Side-chain preferences of a minibinder against a WXG100 protein

The target, a WXG100-family protein from Eubacteriales, has the sequence MASFQEFILGKNIVLDEEEFTKASEDFKELAGKIDSLYKDITDMLTDIKTGFDSPAGKKFVNSCENALLEPLERQKTVVTHIADNLTSARNSYRSVFEEYREAAKSMSPE

The starting design, a 65-residue minibinder, has the sequence MDLEEKVSRFISVFEDLLSYFGSSSNPEASSIAEFIAEFYVKILLPLAEELIKEYEEEEKKKKKK

Co-folded model of the target and the binder:
Amino acid sequence: MASFQEFILGKNIVLDEEEFTKASEDFKELAGKIDSLYKDITDMLTDIKTGFDSPAGKKFVNSCENALLEPLERQKTVVTHIADNLTSARNSYRSVFEEYREAAKSMSPE
Amino acid sequence: MDLEEKVSRFISVFEDLLSYFGSSSNPEASSIAEFIAEFYVKILLPLAEELIKEYEEEEKKKKKK
């Protein structure tokens, strides 16, 4: 996969450190919500599974596990990866920004 | 809680989830909302209907016999 940093920069977004931090925090919050959803749905499916052992009940639970829970876990992984990459990009640019700021100070004519 | 109420509660959670993810400004939340909406219509509602129908037919067999 091409790096997530290339994807973000390919959108021609003017980025600074605070924007990276805010974006990373937004994606982390979303990952947490997906996780809560995963757990709530798992609990409800367990409740249905233990109460109903019929062919349609088994099909209901299995289909939700395969068509809902597995994709949700993949979505959480993607969102977490995005958040981590934004934090990494922020840390990389922080070092470069400090070097630029020091250079700009030395260029002040007056 | 009986089967119909458990399934109804399960379905109602998805309506709340569509509202939550659909109202978020996060682009990945919009992706999740679209996924949940498609799952809801194409998979969840048909499966829930099939499950309720099977349950009602099994109850008829118990009362008949």
């Amino acid at each position: 996969m091409a790096s997530f940093q290339e994807f973000i920069l390919g959108k021609n977004i003017v980025l600074d450190e605070e924007e990276f931090t805010k974006a990373s925090e937004d994606f982390k919050e979303l990952a947490g919500k997906i996780d809560s959803l995963y757990k709530d749905i798992t609990d409800m499916l367990t409740d249905i599974k233990t109460g109903f052992d019929s062919p349609a009940g088994k099909k209901f639970v299995n289909s939700c596990e395969n068509a809902l829970l597995e994709p949700l876990e993949r979505q959480k992984t993607v969102v977490t990866h995005i958040a981590d990459n934004l934090t990494s990009a922020r840390n990389s640019y922080r070092s470069v920004f400090e070097e630029y700021r020091e250079a700009a100070k030395s260029m002040s004519p007056e | 809680m009986d089967l119909e109420e458990k399934v109804s509660r399960f379905i109602s959670v998805f309506e709340d989830l569509l509202s939550y993810f659909g109202s978020s400004s996060n682009p990945e939340a919009s992706s999740i909302a679209e996924f949940i909406a498609e799952f809801y219509v194409k998979i969840l509602l048909p499966l829930a209907e099939e499950l309720i129908k099977e349950y009602e037919e099994e109850e008829k067999k118990k009362k008949k016999k």

The site is a long, mostly hydrophobic helical surface, running from target Phe27 and Leu30 past Met44, Phe60 and Leu68 to a loop bearing Phe52. The binder lays two helices along it. Structures and binding changes alike come from a model's assessment of the interface, not from measurement. Each candidate adds mutations to the parent, the best binder design so far.

The first candidate, F10W/F39Y, is predicted to reduce affinity. In the parent's first helix, Phe10 sits among target Ile41, Met44, Leu45, Phe60 and Cys64, while Phe39 in the second meets target Cys64, Ala67 and Leu68. The candidate has no reliable placement, perhaps because these nonpolar surroundings accept a larger ring or an added hydroxyl poorly.

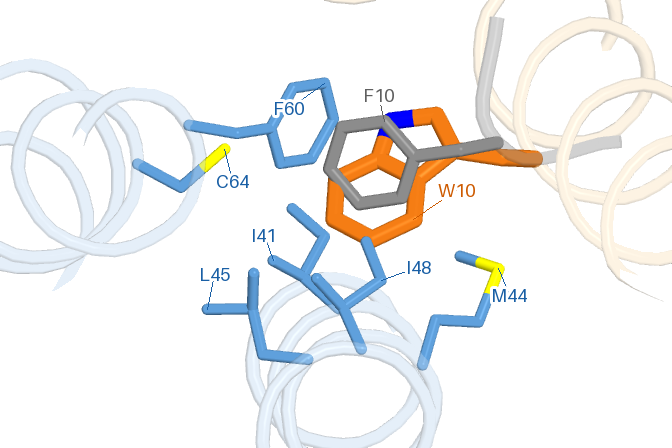
F10W near target Met44, Phe60 and Cys64, with the old side chain gray, the new one orange and target residues blue. Throughout, dashed lines are the polar contacts of just the one model drawn; a bond that most other predictions lack is treated as absent in the text.

As for N26M/L47Y, the binder ends up with far worse predicted binding. Its loop residue Asn26 originally touches target Phe27, and its Leu47 lies against target Lys59 and Phe60. The model cannot position the candidate confidently; an altered loop and a bulky tyrosine are both possible causes.

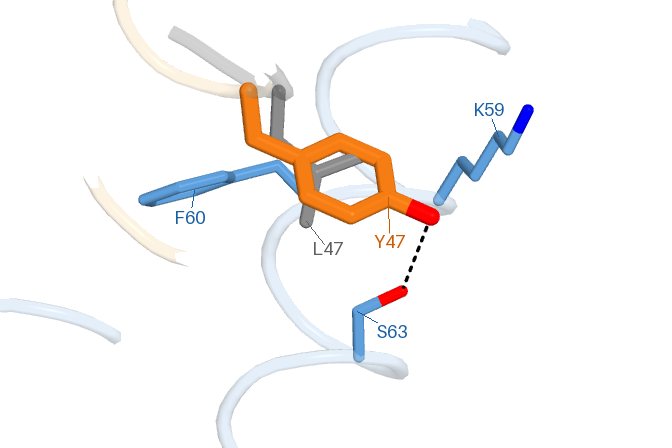
L47Y beside target Lys59, Phe60 and Ser63.

The E28A/Y55W variant is predicted to be a much stronger binder and becomes the parent. Binder Glu28 had pressed a charged side chain against target Phe27, Val79 and Ile82, whereas alanine only grazes this hydrophobic patch. Binder Trp55 keeps the tyrosine's contact with target Phe52, using a broader ring. Binder Leu3, Val7 and Phe10 also gain target Ile48, although Leu47 loses target Lys59 and Glu54 loses its hydrogen bonds to the target. Relief of a misplaced charge and better aromatic packing may each contribute.

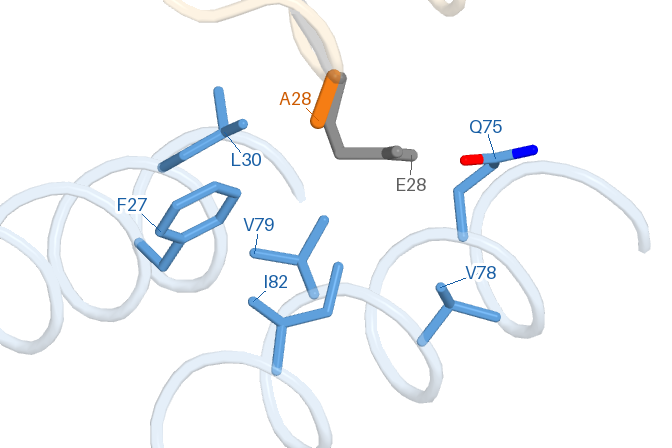
E28A with target Phe27, Leu30, Val79 and Ile82.

Computationally, F10N/W55M binds very unfavorably compared with this new parent. It puts a small polar amide in the hydrophobic pocket around target Met44 and Phe60, and replaces the ring on target Phe52 with a flexible chain. Losing both aromatic surfaces plausibly explains why no dependable complex emerges.

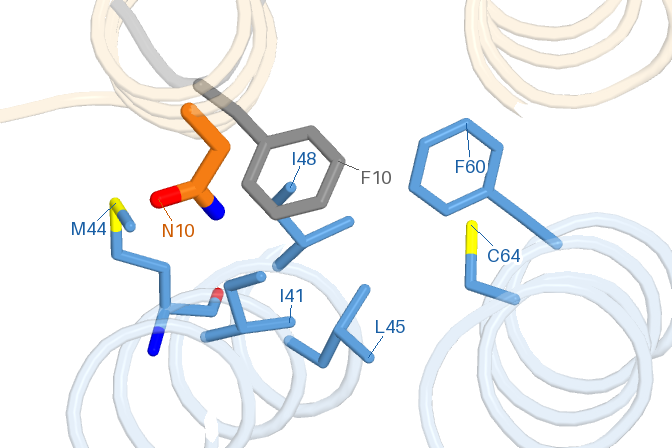
F10N, laid onto the earlier design's pose, among target Ile41, Met44, Leu45 and Phe60.

P27S/I32L is predicted to be strongly affinity-reducing. Binder Pro27, at the start of the second helix, has no steady target contact, while Ile32 meets target Leu30, Ile34 and Gln75. The candidate's placement is uncertain, and the contacts do not explain so large a loss. Proline may help shape the turn between the helices.

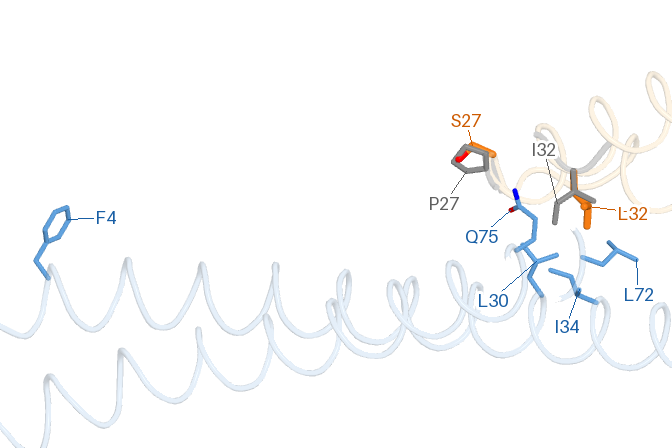
I32L and P27S, shown with target Leu30, Ile34, Leu72 and Gln75.

With E50D/E58L, the binder is expected to bind worse. Binder Glu50 forms a salt bridge with target Lys59, which the shorter aspartate does not keep. Leucine at binder position 58 touches target Phe52 as the glutamate did, while binder Leu3 and Val7 slip off target Ile48. The missing charge pair is a likely contributor.

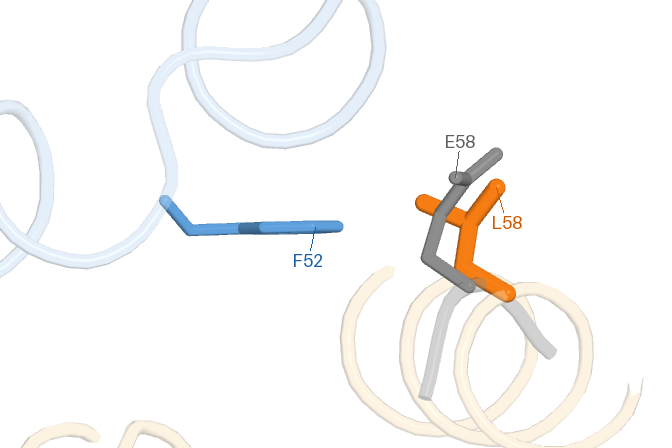
E58L beside target Phe52.

The L3Q/F10P variant is modelled as a far weaker binder, with no trustworthy pose. In the parent, Leu3 covers target Ile48 and Phe52, and Phe10 fills the central pocket. Proline both removes that ring and interrupts helical hydrogen bonding, making it the likelier culprit.

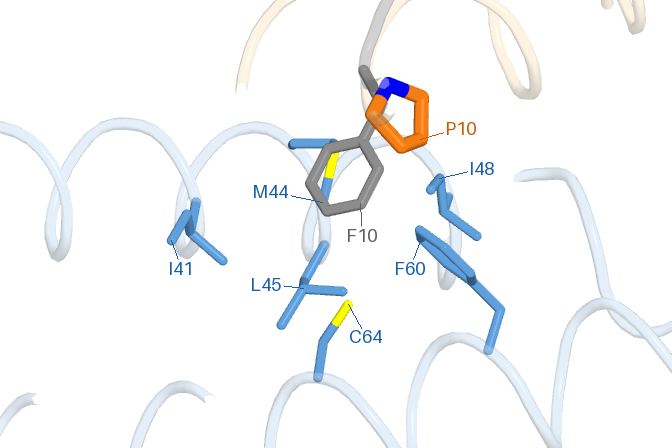
F10P among target Met44, Leu45, Ile48 and Phe60.

The computed binding of L47Y/E54Y compares very poorly with the parent's. Binder Leu47 rests on target Phe60, and Glu54 on target Phe52 and Ala56. The two tyrosines may crowd this region, as the model finds no settled arrangement. L47Y has now accompanied two large losses, though never alone.

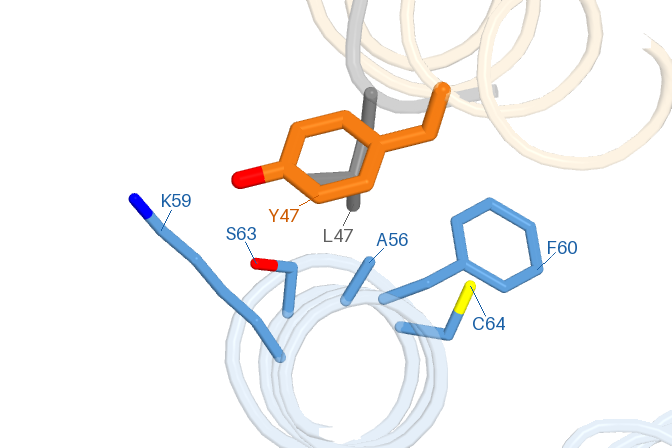
L47Y near target Ala56, Lys59 and Phe60.

For L3V/I32R, the prediction is a sharp fall in affinity, again without a reliable pose. Valine shortens the binder side chain reaching target Ile48 and Phe52. Arginine brings a long, charged group to where the binder's isoleucine met target Leu30 and Ile34, probably a costly place to bury it.

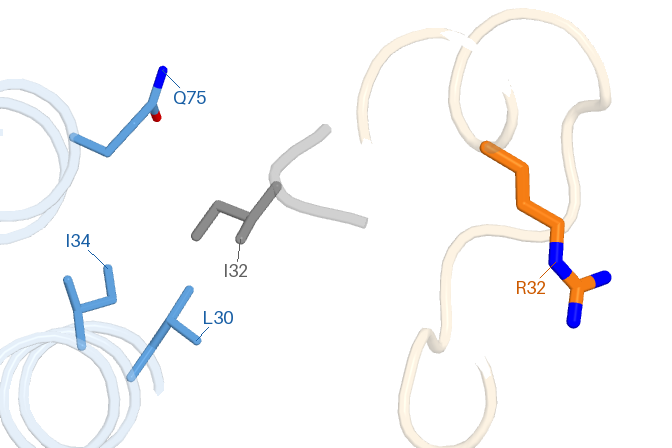
I32R, laid onto the earlier design's pose, near target Leu30, Ile34 and Gln75.

As for F35K/A48V, predicted binding ends up much worse and the complex is poorly defined. Binder Phe35 normally covers target Leu68, Pro71 and Leu72, a nonpolar patch with no charge to complement a lysine. Binder Ala48 only brushes target Phe60, and the branched valine may fit its helix less well.

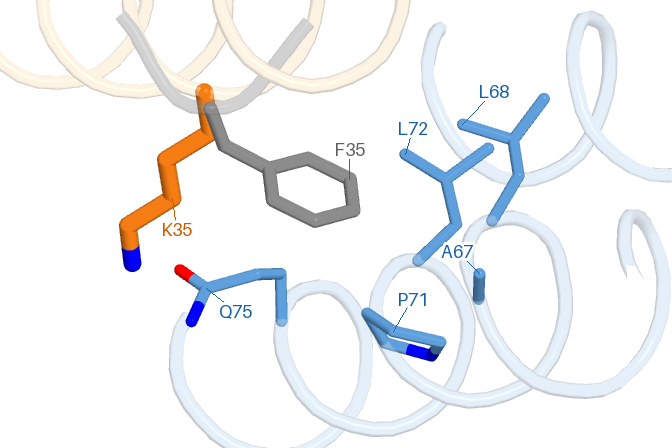
F35K facing target Leu68, Pro71 and Leu72.

The Y20Q/F35N variant is likewise expected to bind far more weakly than the parent. Polar amides replace the binder ring lying along target Lys33 and the one covering target Leu68, Pro71 and Leu72. No convincing placement is found, consistent with a need for hydrophobic surface at one or both positions.

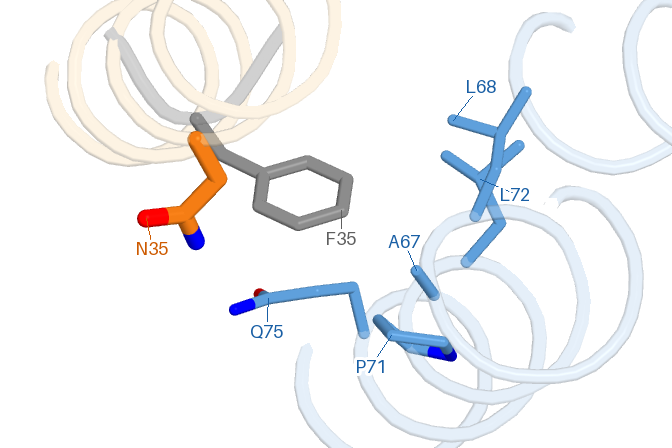
F35N with target Ala67, Leu68, Pro71 and Leu72.

In the calculation, A29M/I43V binds much less favorably. Binder Met29 touches target Leu30 as alanine did, and Val43 sits more firmly on target Ala67 than isoleucine did. Binder Tyr20 gains a hydrogen bond to target Lys33, while Phe21 loses target Leu37. These modest shifts do not account for the size of the drop.

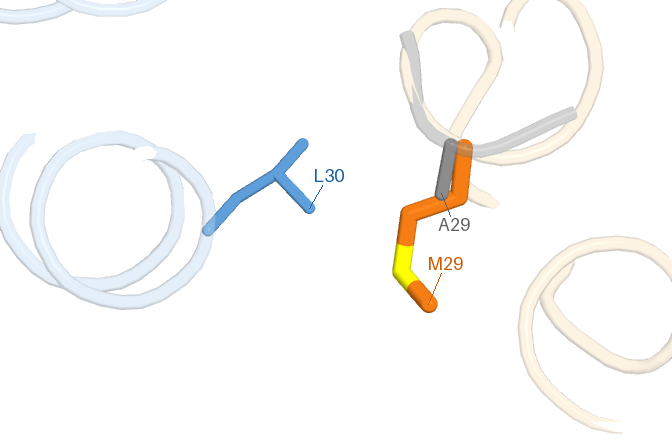
A29M against target Leu30.

Y20V/A28G is predicted to lower affinity greatly. Binder Val20 fails to hold target Lys33, and Gly28 gives up alanine's light touch on target Val79. Binder Asn26 and Glu54 gain hydrogen bonds to the target backbone, but Leu3 and Val7 lose target Ile48, and Ala29 loses target Leu30. Reduced packing and glycine's tendency to loosen helices may outweigh the gains.

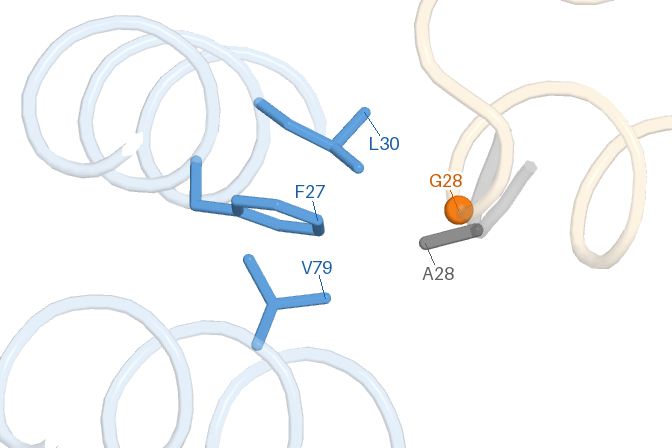
A28G near target Phe27, Leu30 and Val79.

With Y20D/L44Y, modelled binding ends up worse. Binder Asp20 trades the tyrosine's packing on target Lys33 for a salt bridge, and Tyr44 keeps the leucine's contact with target Phe60. Binder Lys6 gains target Ile48 and Phe52, but Leu3 and Val7 leave target Ile48, and Phe21 leaves target Leu37. The new charge pair apparently cannot offset the other changes.

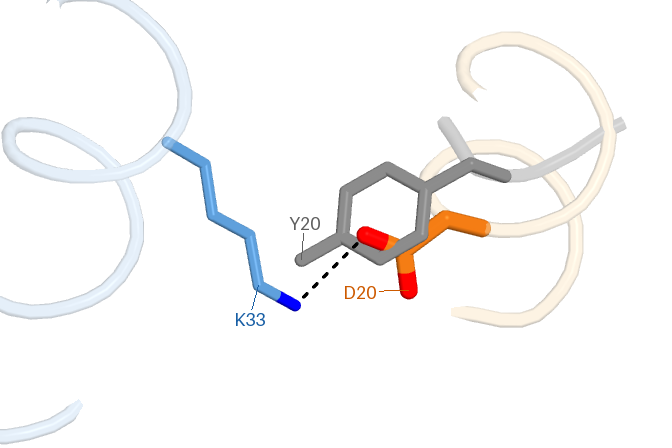
Y20D beside target Lys33.

The F14M/L51Y variant is predicted to be a stronger binder and becomes the parent. Binder Met14 retains the phenylalanine's contacts with target Ile41 and Leu68. Binder Tyr51 keeps the leucine's contacts with target Phe52, Ala56 and Phe60, adds Ile48 and Gly57, and hydrogen-bonds to the backbone of target Ile48 and Phe52. Binder Glu54 recovers its hydrogen bonds to target Ser54 and Ala56, although Ala29 loses target Leu30 and Phe35 loses target Leu68. A ring tipped with a hydroxyl seems well suited to a hydrophobic corner with exposed backbone, but its share of the gain is not isolated.

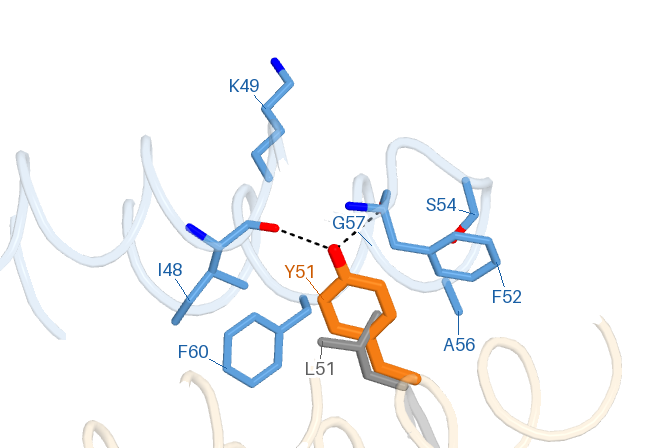
L51Y among target Ile48, Phe52, Ala56, Gly57 and Phe60.

Computationally, L3Q/I32L binds comparably to this parent and is not retained. Binder Gln3 exchanges packing on target Ile48 for a hydrogen bond to its backbone, and touches target Gly51 and Phe52. Binder Leu32 meets target Ile34 and Gln75 just as isoleucine did. This tolerance suggests that F10P and P27S drove the earlier losses involving these mutations, although the parent has since changed.

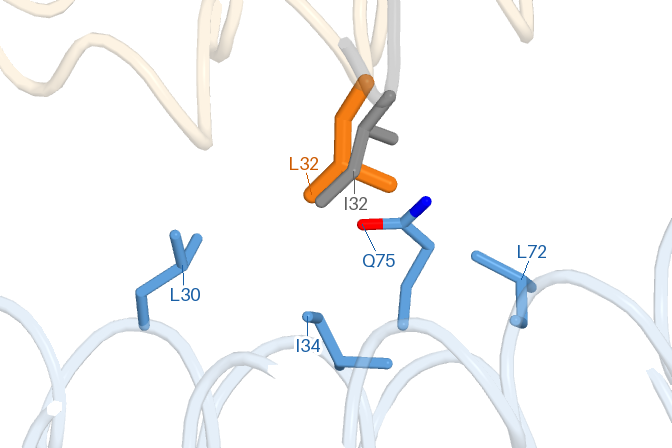
I32L with target Leu30, Ile34, Leu72 and Gln75.

The best design therefore carries F14M/E28A/L51Y/Y55W. It has a confidently modelled interface and is predicted to bind far better than the starting design.

Its sequence is MDLEEKVSRFISVMEDLLSYFGSSSNPAASSIAEFIAEFYVKILLPLAEEYIKEWEEEEKKKKKK

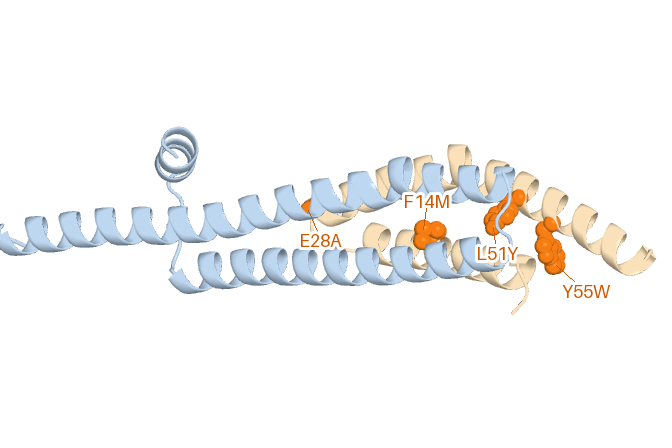
The final complex, with the target pale blue, the binder pale orange and side chains that differ from the start as orange spheres.

The predictions favor a continuous hydrophobic face against this target, though paired mutations make each assignment an inference. They favor phenylalanine at binder position 10, in the pocket around target Met44 and Phe60, and at positions 35 and 39, over the stretch from target Cys64 to Leu72. Around the target's Phe52 loop, they favor tyrosine at binder position 51, which both packs and bonds to backbone, and tryptophan at 55. Elsewhere on the binder they prefer alanine at 28, aliphatic side chains at 32 and 47, tyrosine at 20 along target Lys33, and glutamate at 50, long enough to reach target Lys59. They disfavor charged or small polar groups on the central hydrophobic patches, added bulk at binder positions 10 and 47, proline or glycine within the helices, and replacement of the binder's Pro27.